Target: acylphosphatase.

Target sequence: MNKRIEAIIHGRVQGVAFRYYTDKQARLLGLCGWVANRPDGTVRVVAEGPEPNLRKFAEWLHQGPPAARVDFVDLNWLDATGEFRDFTIRG

Starting binder sequence: ENYPNEELLEVLDYKNAKGEDRRMEIRKLLKQKDLIKIVIKNKDGEEVKEFVMPATKVESMLPEILKQ

Computed backbone of the complex, before any changes:
Amino acid sequence: MNKRIEAIIHGRVQGVAFRYYTDKQARLLGLCGWVANRPDGTVRVVAEGPEPNLRKFAEWLHQGPPAARVDFVDLNWLDATGEFRDFTIRG
Amino acid sequence: ENYPNEELLEVLDYKNAKGEDRRMEIRKLLKQKDLIKIVIKNKDGEEVKEFVMPATKVESMLPEILKQ
Repeated sequence: MNKRIEAIIHGRVQGVAFRYYTDKQARLLGLCGWVANRPDGTVRVVAEGPEPNLRKFAEWLHQGPPAARVDFVDLNWLDATGEFRDFTIRG
Repeated sequence: ENYPNEELLEVLDYKNAKGEDRRMEIRKLLKQKDLIKIVIKNKDGEEVKEFVMPATKVESMLPEILKQ
């Protein structure tokens, strides 16, 4: 069953290729959605797909890429909307 | 589900700000230094919310977390 996560990731998460590696992880797991830097220094992620793959993706978000330091994650689990056909980098 | 990279520390049942029944699981992340994962489940056992934060931040965040 497809689910949706919406996450806000805090820490040293911008300028460390976070969006690039998030896009790579999402595509490997067959997920759709987007990732963006926000002006407050956080990274925002929205992803939809099979729940087991989303759980692997969420686990990866706790760590992030090698150069990142993830200090805080705020993540919601929701029903999928089905609105996405690809994964993209926004902002 | 199996959580090989997490250790369950505590479970708390509560009512949130809207009066809904919730279960909070407080988990230690085993691959990260000093990080706690807090999982909030509804009455059907479905995860609805998750936080990850330093262990030192958990006590100060509890009032806001208990609203969820």

All structures and changes in binding reported here were predicted by computation, not measured.

## Step 1: K57M

Swapping in K57M gave a stronger predicted binder, which became the parent for the next mutation. Lys57, in the binder's helix, had made no consistent target contact, whereas Met57 lay against target Phe72. Binder Phe51, Met53 and Met61 already touched that ring, so the methionine probably extended a hydrophobic cluster.

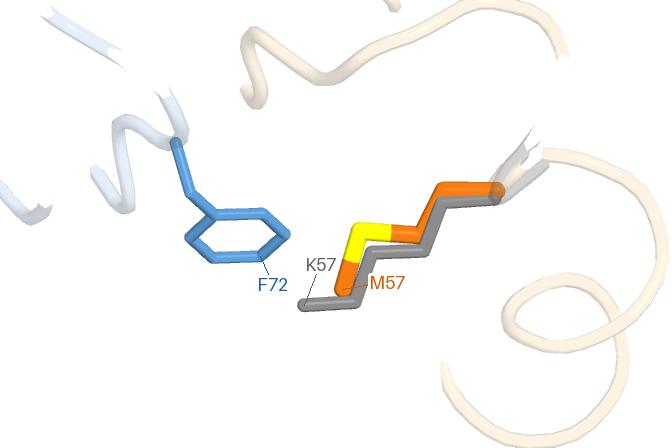
K57M beside target Phe72, with the old side chain in gray, the new one in orange and the target in blue. Each close-up shows one of several predicted models, with close polar atoms joined by dashes; the description keeps to bonds found in a majority of the models.

## Step 2: V52N

Predicted engagement of the target by the V52N variant waned sharply, and the parent was kept. Val52, in binder strand 4, had rested against target His62 and Val73, with a backbone hydrogen bond to the latter. Asn52 retained these contacts and hydrogen-bonded to His62, which gained packing from binder Glu50 but lost it from Leu29. The new bond apparently could not repay the cost of placing a polar amide at a nonpolar contact.

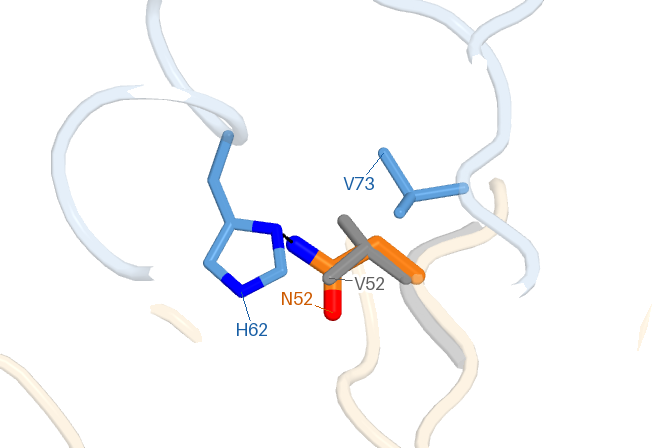
V52N with target His62 and Val73.

## Step 3: K49E

Where K49E was made, computed affinity fell steeply, so lysine stayed. Lys49, in strand 4, had formed a salt bridge with target Asp74 and a hydrogen bond with target Asn76. Glu49 still touched Asn76 but lost both bonds and brought a negative charge close to Asp74. The binder also shifted, and its Leu29 left target His62, plausibly as a consequence of that repulsion.

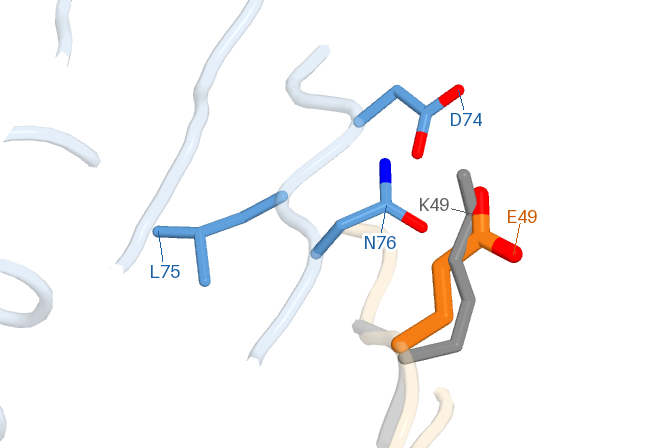
K49E with target Asp74, Leu75 and Asn76.

## Step 4: E6R

With E6R swapped in, the binder ended up weaker in the prediction, and the mutation was dropped. Neither residue at this strand 1 position contacted the target consistently. Elsewhere, binder Lys37 gained a salt bridge to target Glu59, while binder Leu29 lost contact with target His62, so the penalty may have been indirect.

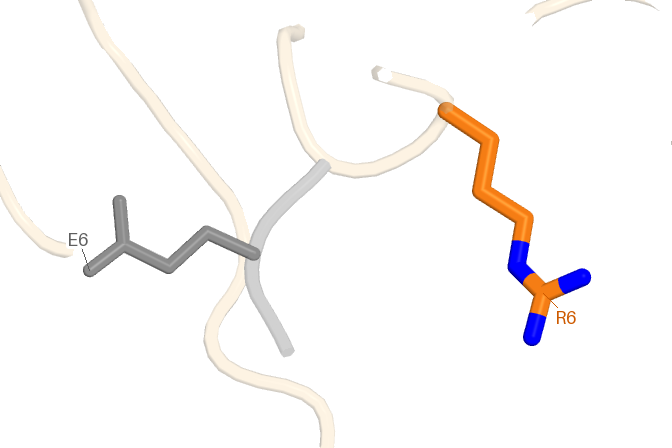
E6R, with the old binder overlaid on the new pose and no target residue near enough to draw.

## Step 5: Q68N

Modelled engagement by the Q68N variant intensified, and it became the new parent, with K57M retained. The binder's C-terminal residue formed no lasting target contact as either glutamine or the shorter asparagine. The contacts did not explain the gain.

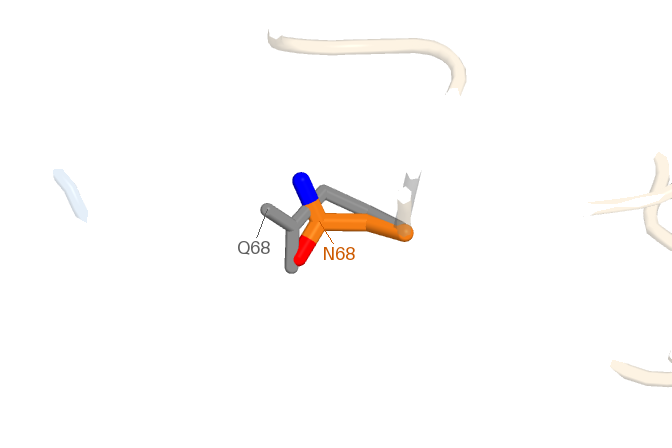
Q68N, with no target residue within drawing range.

## Step 6: N5G

Where N5G was introduced, predicted affinity dropped markedly, and the parent stood. In the parent, Asn5, in the binder's N-terminal loop, hydrogen-bonded to target Glu59. Glycine, which has no side chain, lost that contact. The missing bond and a more flexible loop may both have contributed.

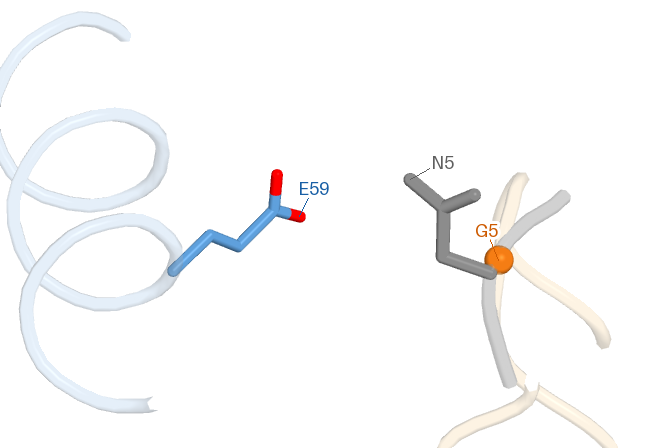
N5G with target Glu59.

## Step 7: P54Y

Swapping in P54Y left a much weaker predicted binder, which was discarded. Pro54, in strand 4, had only grazed target Asp71, whereas Tyr54 lay against it and formed a hydrogen bond. These added contacts did not account for the loss. Proline restricts the backbone and may have held this part of the strand in a useful shape.

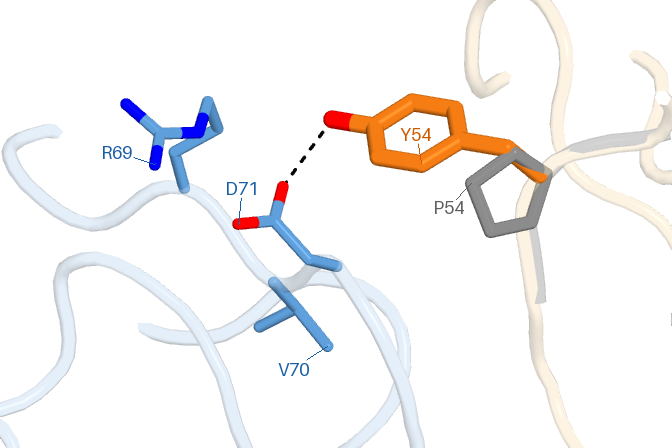
P54Y with target Arg69, Val70 and Asp71.

## Step 8: K33P

Computed engagement by the K33P variant waned greatly, and Lys33 was retained. This binder loop position had no persistent target contact before or after, although neighboring Gln32 gained a hydrogen bond to the backbone of target His62. Proline may have distorted the loop, but the contacts offered no clear cause.

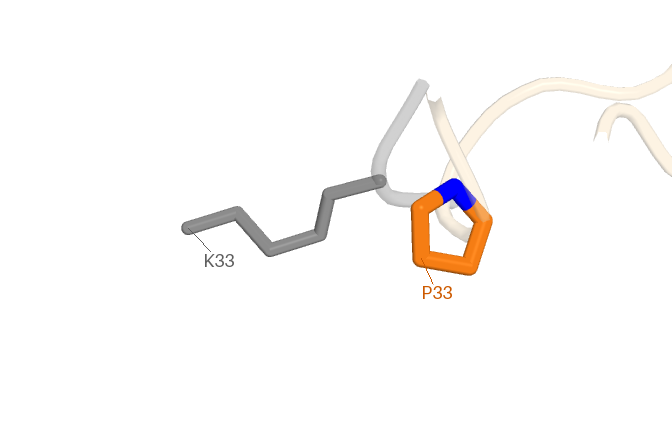
K33P, with the old binder superimposed on the new pose and no target residue close enough to show.

## Step 9: Q32E

Where Q32E was made, expected affinity slipped, and the parent was unchanged. Binder loop residue Gln32 had leaned on target Gln63, which Glu32 scarcely reached. Because the two side chains are nearly the same size, the result suggested that a neutral amide suited this contact better than a carboxylate.

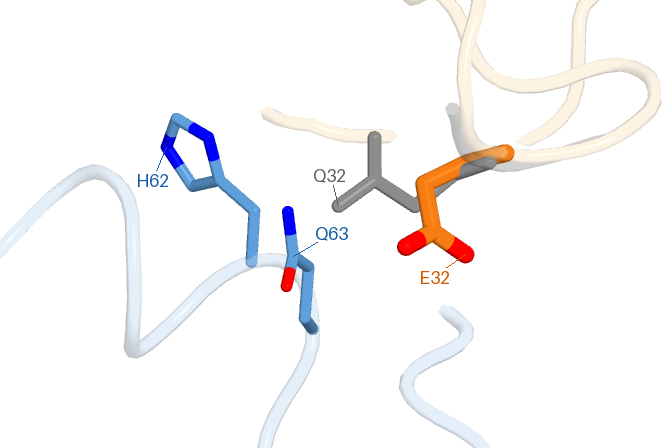
Q32E with target His62 and Gln63.

## Step 10: Y3E

With Y3E in place, the binder was predicted to end up far weaker, so tyrosine was kept. Neither residue in this N-terminal loop position held a target contact, leaving the result unexplained at the interface. Exchanging an aromatic ring for a charge might have disturbed the loop that carried Asn5.

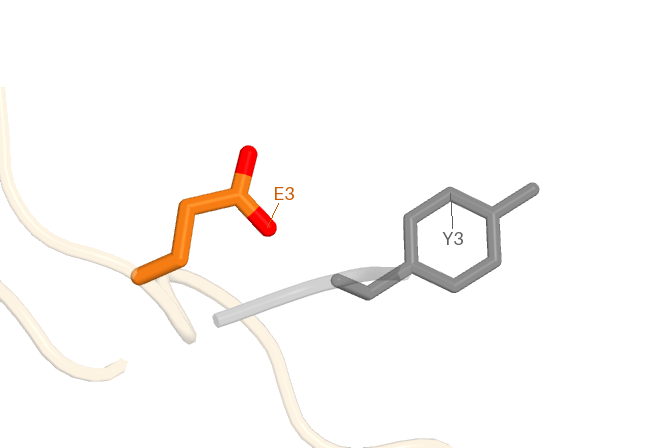
Y3E, with the old binder laid over the new pose and no target residue in drawing range.

## Step 11: M53Q

Predicted engagement by the M53Q variant declined severely, and it was not carried forward. Met53, in strand 4, had belonged to the cluster around target Phe72. The variant could not be placed reliably on the target, so its contacts were unknown. A polar amide was presumably a poor substitute for methionine against the aromatic ring.

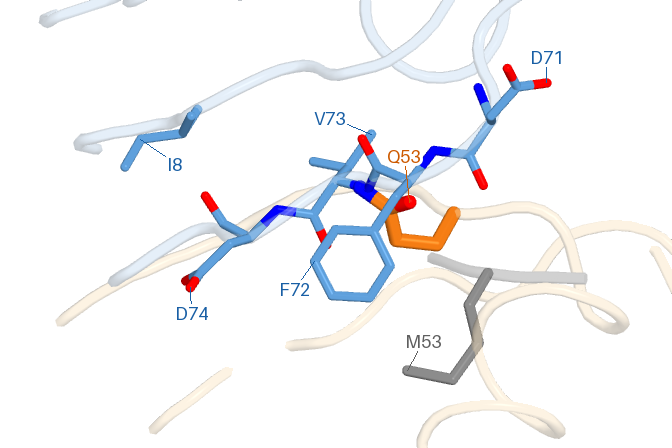
M53Q laid onto the parent's pose, with target Phe72 and nearby Ile8, Asp71, Val73 and Asp74.

## Step 12: E47I

Where E47I was introduced, modelled affinity decreased, and glutamate stayed. Glu47, in the loop before binder strand 4, had formed a salt bridge with target Arg55 and both touched and hydrogen-bonded to target Trp77. Ile47 kept only the packing. Binder Glu50 also gave up its hydrogen bond to target His62, instead bonding to and resting on Trp77. These contacts apparently did not replace the lost polar interactions.

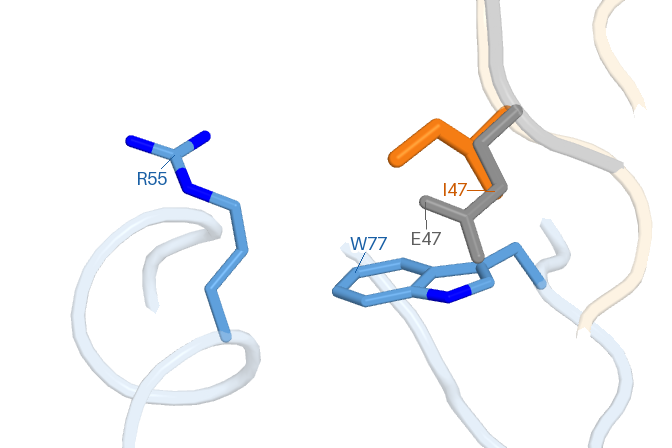
E47I with target Arg55 and Trp77.

## Step 13: V52T

Swapping in V52T produced a far weaker binder in the computation, and valine was again kept. Thr52 preserved the backbone bond to target Val73 but no longer packed against that residue. It still touched target His62 and added a hydrogen bond to it, while binder Leu29, Lys37 and Glu50 lost their interactions with the histidine. Threonine closely matches valine in shape, so this step and V52N together pointed to polarity as the likely problem.

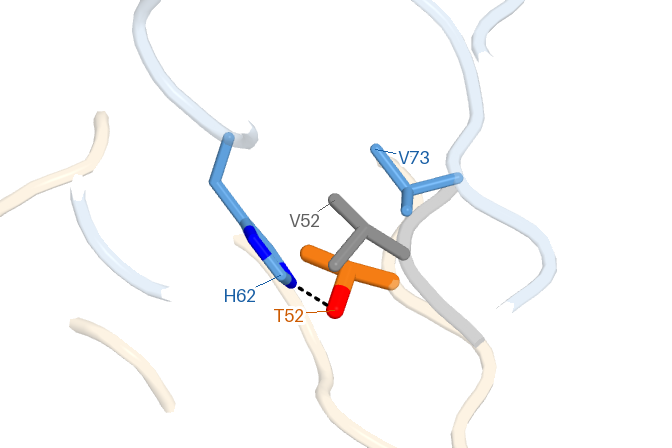
V52T with target His62 and Val73.

## Step 14: L29N

Engagement by the L29N variant was predicted to wane sharply, and the mutation was rejected. Leu29, in binder strand 2, had sat against target His62, whereas Asn29 made no stable target contact. A new salt bridge between binder Lys37 and target Glu59 did not compensate, again suggesting that nonpolar packing around His62 mattered.

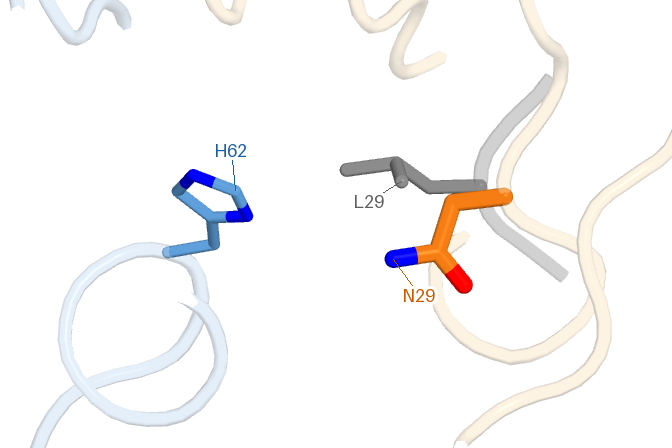
L29N with target His62.

## Step 15: Q32S

Where Q32S was made, computed affinity fell far below that of the parent, which was retained. Binder Ser32 only brushed target Gln63, probably being too short to reproduce the glutamine's packing. Taken with Q32E, this implied that both length and a neutral amide were useful here.

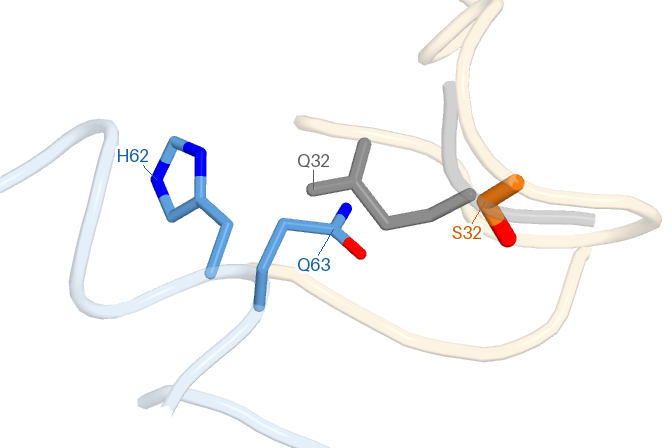
Q32S with target His62 and Gln63.

## Step 16: E10L

Swapping in E10L gave a weaker predicted binder, which was set aside. Neither glutamate nor leucine at this strand 1 position maintained contact with the target, and the interface showed no evident reason for the decline.

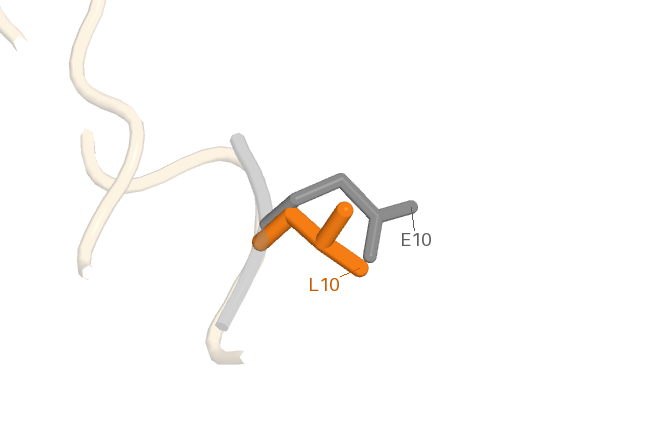
E10L, with no target residue near enough to be shown.

## Final design

The best design was K57M+Q68N, which was predicted to bind far better than the starting binder and had a confidently modelled interface.

Final binder sequence: ENYPNEELLEVLDYKNAKGEDRRMEIRKLLKQKDLIKIVIKNKDGEEVKEFVMPATMVESMLPEILKN

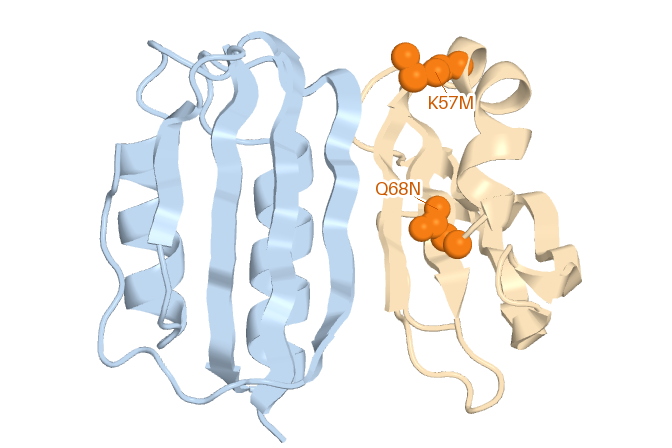
The final complex, with the target in pale blue, the binder in pale orange and the K57M+Q68N side chains as orange spheres.

The predictions favored a binder strand paired with the target's strand, with backbone hydrogen bonds from binder Val48, Glu50 and Val52 to target Trp77, Leu75 and Val73, respectively. Around that pairing, they favored nonpolar side chains at target Phe72, supplied by binder Met53 and Met57 alongside the untested Phe51 and Met61, and at target His62, supplied by binder Leu29 and Val52.

The preferred polar contacts were complementary: positive binder Lys49 opposite target Asp74, negative binder Glu47 opposite target Arg55, and the binder's neutral amides Asn5 and Gln32 at target Glu59 and Gln63, respectively.

The predictions disfavored polar replacements at binder positions 29, 52 and 53, a negative charge at 49, and shorter side chains at 5 and 32. They also argued against replacing binder Pro54 with tyrosine, placing proline at 33, or assuming that positions without target contacts could be changed freely. Preserving nonpolar packing and matched charges fared better than adding a hydrogen bond at their expense.